The surface this antibody Fv covers on its target, an archaeal DsrE family protein, is made of helical stretches and their neighbouring loops and strands. Aromatic and aliphatic side chains lie among lysines and acids, offering both nonpolar packing and charge pairing.

Target: MTKVLFLLMTGKEAPEKAYLSLLTVSRQIKAKRYEDAKVLLYGPSEEFVANLEGEGKEAFNEIVKAGAVDSACVFIAKKFDVELKLKSMSVDLLPFGERLAHYVNNGYEVITF

Starting design: VH: QVQLVQSGAEVKKPGSSVKVSCKASGGSFKLLFASWVRQAPGQGLEWMGWIILIIDYPNYAQKFQGRVIITADESSNTAYMELNSLKSEDTAVYYCAKMVTPGDEFYSDDEDEEEDIWGQGTMVTVSS VL: DIVLTQTPLSLPVSLGDQASISCRSSQSLLEKFSNSYFHWYLQKPGQSPKLLIYKVSNRASGVPDRFSGSGSGTDFTLKISRVEAEDLGVYFCSQIGVDSEITFGAGTKLELK

Here is the predicted structure of the unmutated complex.
Amino acid sequence: MTKVLFLLMTGKEAPEKAYLSLLTVSRQIKAKRYEDAKVLLYGPSEEFVANLEGEGKEAFNEIVKAGAVDSACVFIAKKFDVELKLKSMSVDLLPFGERLAHYVNNGYEVITF
Amino acid sequence: QVQLVQSGAEVKKPGSSVKVSCKASGGSFKLLFASWVRQAPGQGLEWMGWIILIIDYPNYAQKFQGRVIITADESSNTAYMELNSLKSEDTAVYYCAKMVTPGDEFYSDDEDEEEDIWGQGTMVTVSS
Amino acid sequence: DIVLTQTPLSLPVSLGDQASISCRSSQSLLEKFSNSYFHWYLQKPGQSPKLLIYKVSNRASGVPDRFSGSGSGTDFTLKISRVEAEDLGVYFCSQIGVDSEITFGAGTKLELK
Repeated sequence: MTKVLFLLMTGKEAPEKAYLSLLTVSRQIKAKRYEDAKVLLYGPSEEFVANLEGEGKEAFNEIVKAGAVDSACVFIAKKFDVELKLKSMSVDLLPFGERLAHYVNNGYEVITF
Repeated sequence: QVQLVQSGAEVKKPGSSVKVSCKASGGSFKLLFASWVRQAPGQGLEWMGWIILIIDYPNYAQKFQGRVIITADESSNTAYMELNSLKSEDTAVYYCAKMVTPGDEFYSDDEDEEEDIWGQGTMVTVSS
Repeated sequence: DIVLTQTPLSLPVSLGDQASISCRSSQSLLEKFSNSYFHWYLQKPGQSPKLLIYKVSNRASGVPDRFSGSGSGTDFTLKISRVEAEDLGVYFCSQIGVDSEITFGAGTKLELK
């Protein structure tokens, strides 16, 4: 079975895509489709996630509860003033480049939303 | 070959401001990230803040929040640090530096590997 | 807030001596990625600091192999196997957080007896 890294980049510029991506990732993880599944948040998705409500927030919380969310980019979170909100949602804030390289170098297949 | 060249020494009165420049030169190097660090005479090193030039975003050490303004001019490959409301304890050498730090996605350059580049330092003396 | 405590603050030596400088962090640096950004600097009189050891144990370009760094968690050590005159000066440890905020130790002055 394959190890997968989900790069969630889409946010308010394409909210239906962003929402369906969260739902899809949540369901893939629950179904245990992969040997391992991890999520990186980078760019517009960071603000989108920080402002989630309702069913979207529930889907994201399930991904967090599964231990699948590695991090969001700390510098983007600072620039858009969502650092504290993401931390309150149990999202670690780390340098995106180092985390991306870590997963690629460890044989993860990358899927970008 | 790559250098960070800072503006010259300054003598300032208490209550005034100082603005120090830091220009990268040498080859095709682009200054994409800069930290500012100061050192009072006979004292240790104190980080003041950084700027990520491509997203024009500064982050300040809490001690200096409200007194320091870090800016950049990407087109001239130059960063600036302005310190306001100067006091005698602000007498120090002020350094700009590109250091080995996390966050390489915003200031990664094929020439920017595991290497520090420090400016020569700018002495700022605050005396009445 | 992380505090780095260097010991000793002054280290008198004779040329040819082995020297050892310690740096202790107030918090463990054994989190996801923060331990990898622990550095050592040498500052000679009238000069800018110069990077000696980056990411705990890697020698910077041009640094002789008599310098070595080690450590993890809270305890880090710089060793000089045989002190030469050019090694005299003030040594600083540093740590750089995931958000690129920087903490320096107070310094250790390596000086002749």

The structures here are models, and every effect on binding comes from a computed assessment of the interface rather than an experiment. Binder residues are marked HC or LC for heavy or light chain, and unmarked residues are the target's. Numbering runs sequentially along each chain.

Round 1 makes HC I55D + LC D99E in the starting design. HC Ile55 rests against Lys79 and shares a backbone hydrogen bond with it, while LC Asp99 forms a salt bridge with Lys78, near the like-charged Glu83. The result is a large predicted loss, with no reliable binding pose. An acid beside Lys79 looks appealing, but may not replace nonpolar contact with the lysine's stem.

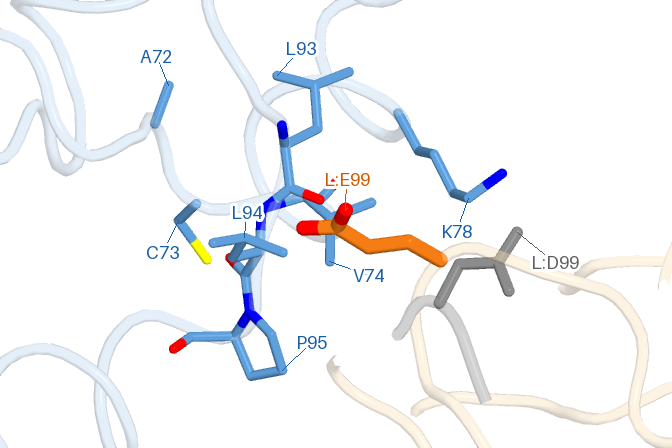
LC D99E laid onto the earlier pose near Val74 and Lys78, with the old side chain gray, the new one orange and target residues blue. These views use one predicted model apiece and draw its polar contacts as dashes; the text follows the consensus of the predictions, so the two can differ.

Round 2 tries HC P102V+G103T with LC F33L. HC Pro102 sits on Pro95, HC Gly103 grazes Phe75 and Pro95, and LC Phe33 brushes Leu94 and Glu98. This variant ranks far worse, and its placement is uncertain. Exchanging proline and glycine for branched residues could reshape the third heavy-chain loop.

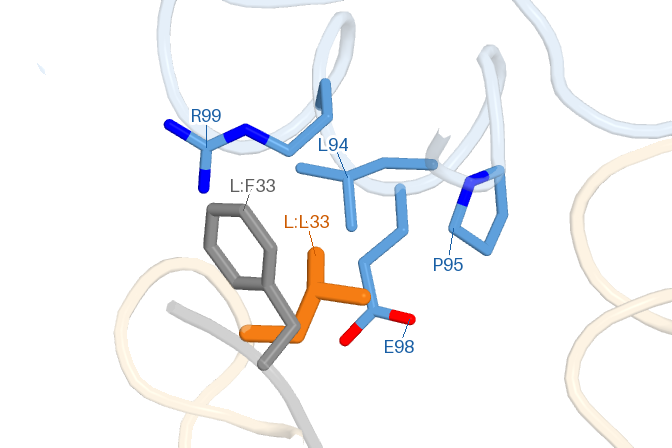
LC F33L beside Leu94, Pro95, Glu98 and Arg99.

In round 3 the substitutions are HC E105W+F106S and LC F33M. HC Glu105 lies against Phe96 and Gly97, HC Phe106 covers Cys73, Phe75 and Ile76, and LC Phe33 makes its glancing contacts. The combination is predicted to destabilize the complex severely, leaving no dependable pose. Serine is probably too small and polar for the patch that phenylalanine covers.

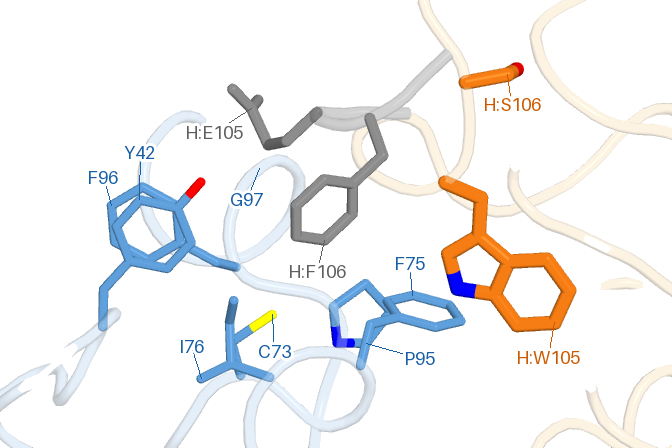
HC E105W+F106S overlaid on the earlier pose, near Cys73, Phe75, Ile76 and Phe96.

Round 4 pairs LC Y37F+D99N. LC Tyr37 touches and hydrogen-bonds to Glu98, and LC Asp99 pairs with Lys78. A large predicted loss follows, with the binder's position unresolved. Both substitutions preserve shape, but one removes a hydroxyl and the other a charge, suggesting that at least one of these polar links matters.

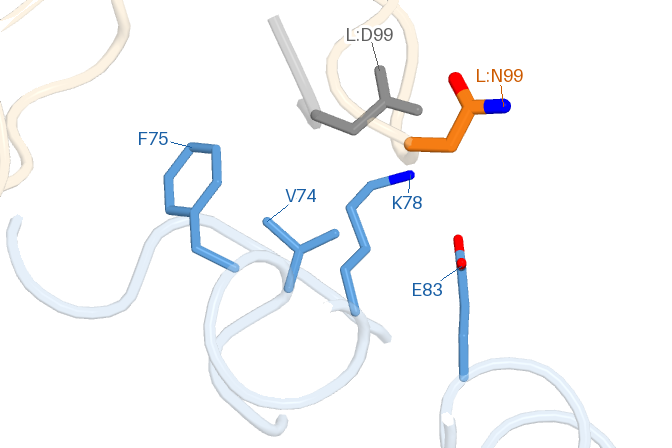
LC D99N with Val74, Phe75, Lys78 and Glu83.

Round 5 combines LC F33Y+V98F+D99N. LC Phe33 skims Leu94 and Glu98, LC Val98 leans on Leu94, and LC Asp99 holds the Lys78 salt bridge. The design ranks worse. LC Tyr33 meets Leu94, and LC Phe98 reaches Val74, Phe75 and Pro95, with a backbone hydrogen bond to Lys78. However, the salt bridge is gone, LC Lys32 loses its hold on Leu94 and the Asp70 backbone, and LC Ser100 leaves Phe75. The added packing apparently cannot cover those losses.

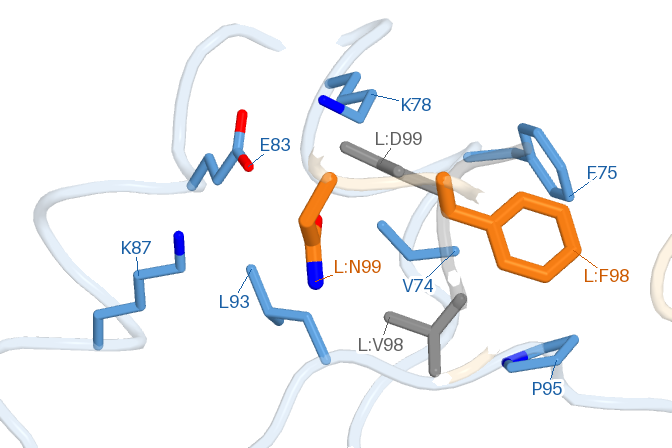
LC V98F+D99N among Val74, Phe75, Lys78 and Pro95.

Round 6 brings HC P102K + LC S100M, at positions touching Pro95 and Phe75 respectively. The pair is predicted to destabilize the complex. LC Met100 stays on Phe75, which HC Tyr107 now also touches, while HC Lys102 trades Pro95 for Glu98 without forming a salt bridge. LC Tyr37 loses its hydrogen bond to Glu98 and HC Glu105 slips off Phe96, so the lysine may be disturbing its neighbours.

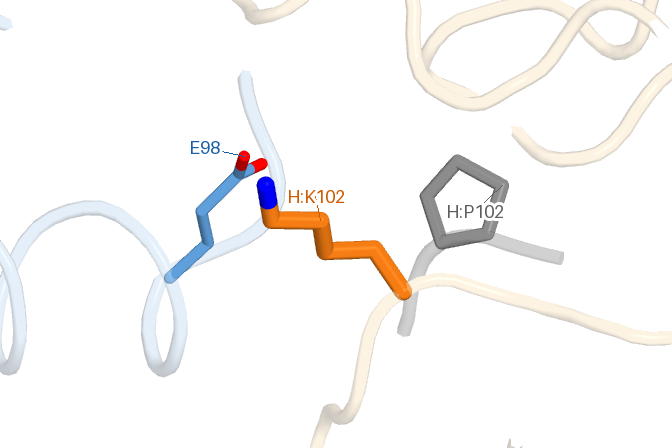
HC P102K next to Glu98, with the old binder laid onto the new pose.

Round 7 introduces HC I52M+N59D+F106M. HC Ile52 contacts Phe75, HC Asn59 only just reaches Lys78, and HC Phe106 spans Cys73, Phe75 and Ile76. The predicted loss is large, and no clear pose emerges. Methionine is nonpolar but flexible, and may support Phe75 less well than a branched chain or a rigid ring.

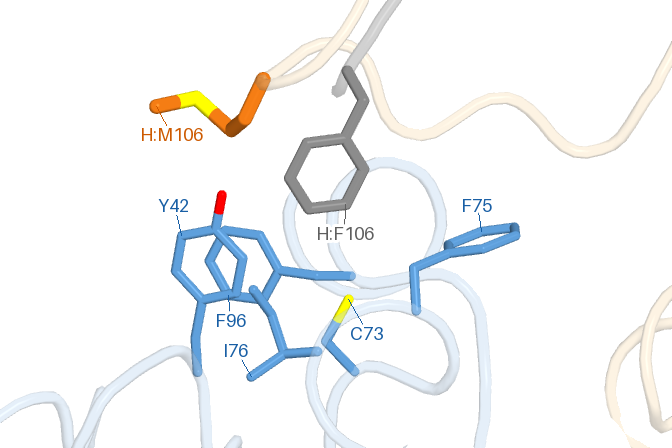
HC F106M superimposed on the earlier pose, with Tyr42, Cys73, Phe75 and Ile76.

Round 8 tests HC W50E+N59Y with LC Y37F. HC Trp50 lies against Phe75 and Lys78, HC Asn59 grazes Lys78, and LC Tyr37 bonds to Glu98. It ranks far worse and cannot be placed with confidence. Putting a charge where a broad ring meets Phe75 is a plausible cause, though the tyrosine hydroxyl is missing too.

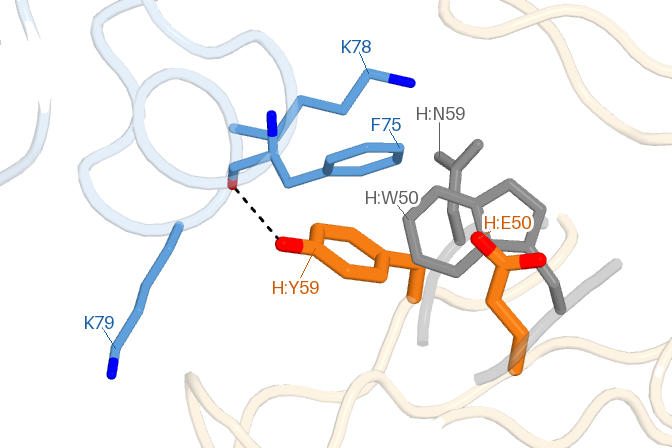
HC N59Y+W50E near Phe75, Lys78 and Lys79.

For round 9, HC Y57Q+F106V joins LC K32R. HC Tyr57 lines Lys78 and Lys79, and HC Phe106 occupies the patch around Phe75. LC Lys32 touches Leu94, forms a salt bridge with Asp92 and hydrogen-bonds to the Asp70 backbone. Together they are predicted to destabilize the complex greatly, with no trustworthy pose. Removing both rings probably costs packing, and arginine's effect cannot be separated out.

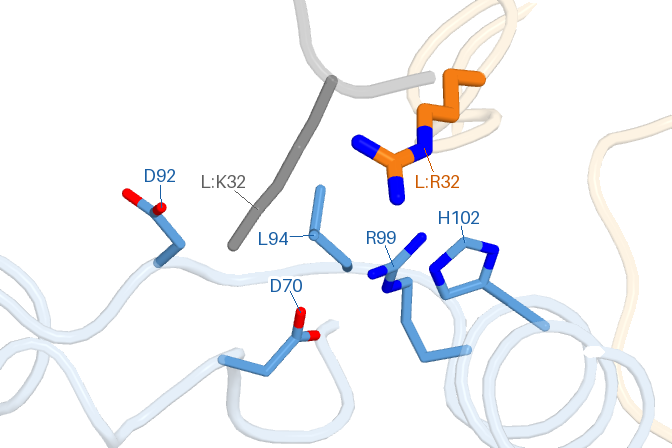
LC K32R laid onto the earlier pose, near Asp70, Asp92 and Leu94.

Round 10 uses HC I55D + LC Y37K, replacing the isoleucine against Lys79 and the tyrosine bonded to Glu98. Here the prediction is a large loss, without a settled pose. Each new charge complements its target neighbour on paper, but charged groups are costly to strip of water and may not reach a good pairing geometry.

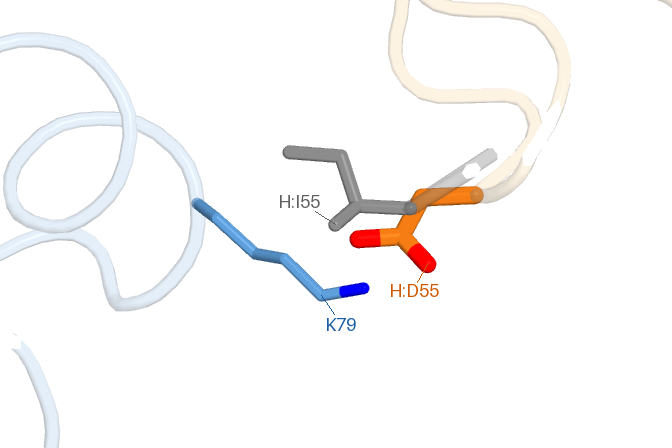
HC I55D beside Lys79, overlaid on the earlier pose.

Round 11 makes HC I55L+P102Y with LC F33L. HC Ile55 contacts Lys79, HC Pro102 contacts Pro95, and LC Phe33 lightly touches Leu94 and Glu98. This design ranks better and becomes the running best. HC Leu55 keeps the Lys79 contacts and adds Phe75, HC Tyr102 stretches across Phe75, Pro95 and Glu98, and LC Leu33 settles against Pro95 and Glu98. Fuller packing with the polar partners retained is the likely reason. The credit is shared, and LC F33L was also part of round 2's loss.

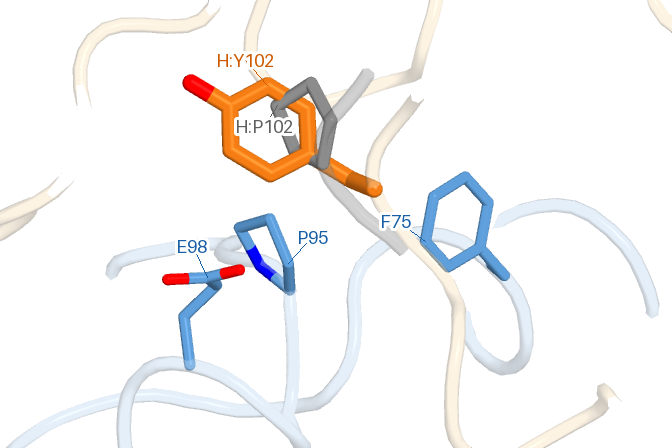
HC P102Y with Phe75, Pro95 and Glu98.

Round 12 applies HC D56L+Y102W to the new running best. HC Asp56 skims Lys79, and HC Tyr102 covers Phe75, Pro95 and Glu98. The outcome is a large predicted loss. HC Trp102 touches the same residues as the tyrosine, HC Leu56 finds no stable partner, and LC Asp99 loses a contact with Val74. These small shifts do not explain so large a drop.

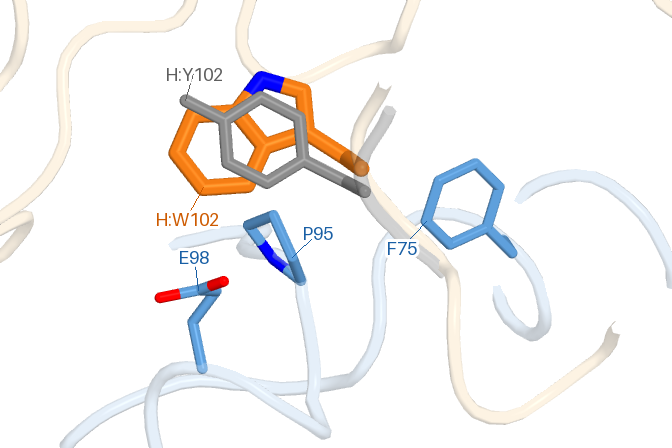
HC Y102W against Phe75, Pro95 and Glu98.

Round 13 tries HC F106L + LC L33P. HC Phe106 now touches Tyr42 as well as Cys73, Phe75 and Ile76, while LC Leu33 rests on Pro95 and Glu98. The variant ranks far worse, with an uncertain pose. Leucine may underfill the space of the flat ring, and proline could bend the light-chain loop out of place.

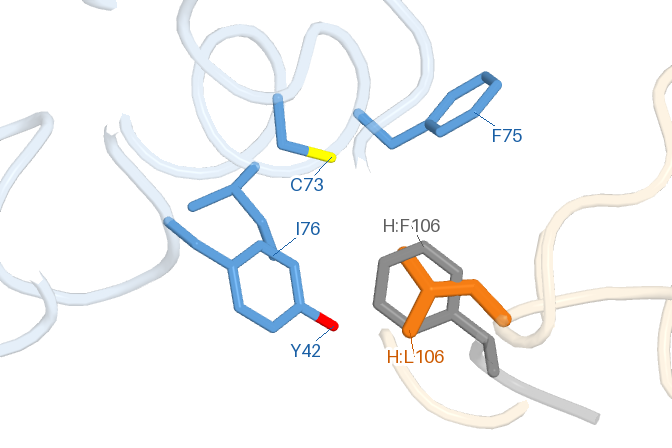
HC F106L near Tyr42, Cys73, Phe75 and Ile76.

Round 14 introduces LC L30P+S34E. LC Leu30 has only slight contact with Leu94, and LC Ser34 has no lasting contact with the target. The pair is predicted to stabilize the complex and is carried forward. LC Pro30 sits against Leu94, while LC Glu34 touches and hydrogen-bonds to His102. Glutamate's longer reach probably helps, and proline may steady the loop, though neither is tested alone.

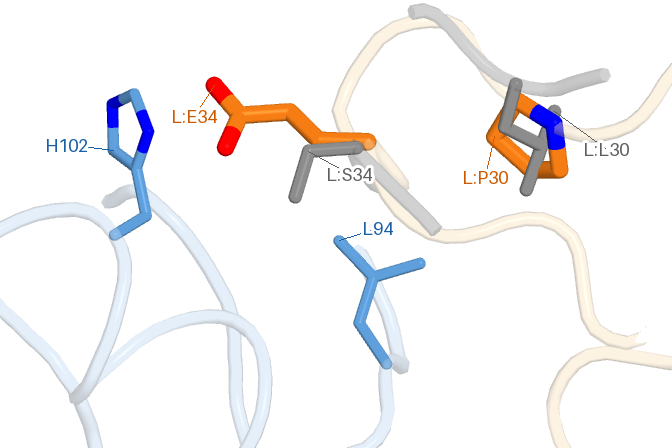
LC S34E+L30P with Leu94 and His102.

The best design overall comes from round 14 and carries HC I55L+P102Y and LC L30P+F33L+S34E. It ranks far better than the start, with a confidently predicted interface.

Final design: VH: QVQLVQSGAEVKKPGSSVKVSCKASGGSFKLLFASWVRQAPGQGLEWMGWIILILDYPNYAQKFQGRVIITADESSNTAYMELNSLKSEDTAVYYCAKMVTYGDEFYSDDEDEEEDIWGQGTMVTVSS VL: DIVLTQTPLSLPVSLGDQASISCRSSQSLPEKLENSYFHWYLQKPGQSPKLLIYKVSNRASGVPDRFSGSGSGTDFTLKISRVEAEDLGVYFCSQIGVDSEITFGAGTKLELK

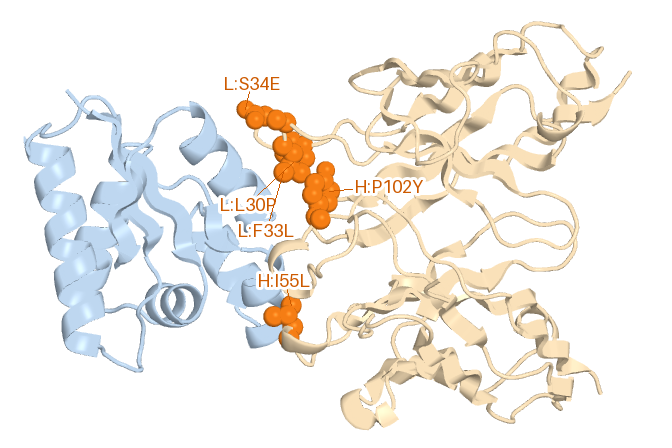
The whole final complex, with the target pale blue, the binder pale orange and side chains that differ from the start as orange spheres.

For this target, the predictions favor aromatic cover around Phe75, supplied by HC Trp50, HC Tyr102 and HC Phe106. They favor HC Leu55 and HC Tyr57 along the Lys78–Lys79 stretch, and compact nonpolar residues, LC Pro30 and LC Leu33, at Leu94 and Pro95. Around that packing, the best model places specific polar partners: LC Lys32 for Asp70 and Asp92, LC Asp99 for Lys78, LC Asn35 and LC Tyr37 for Glu98, and LC Glu34 for His102.

The predictions argue against trading a packing residue for a charge simply because an opposite charge is nearby, and against assuming that a bigger ring is better. Every variant replacing HC Phe106, LC Tyr37 or LC Asp99 ranks worse, although always alongside other substitutions. The predicted gains come from keeping those residues while extending the packing and putting lightly engaged loop positions to work.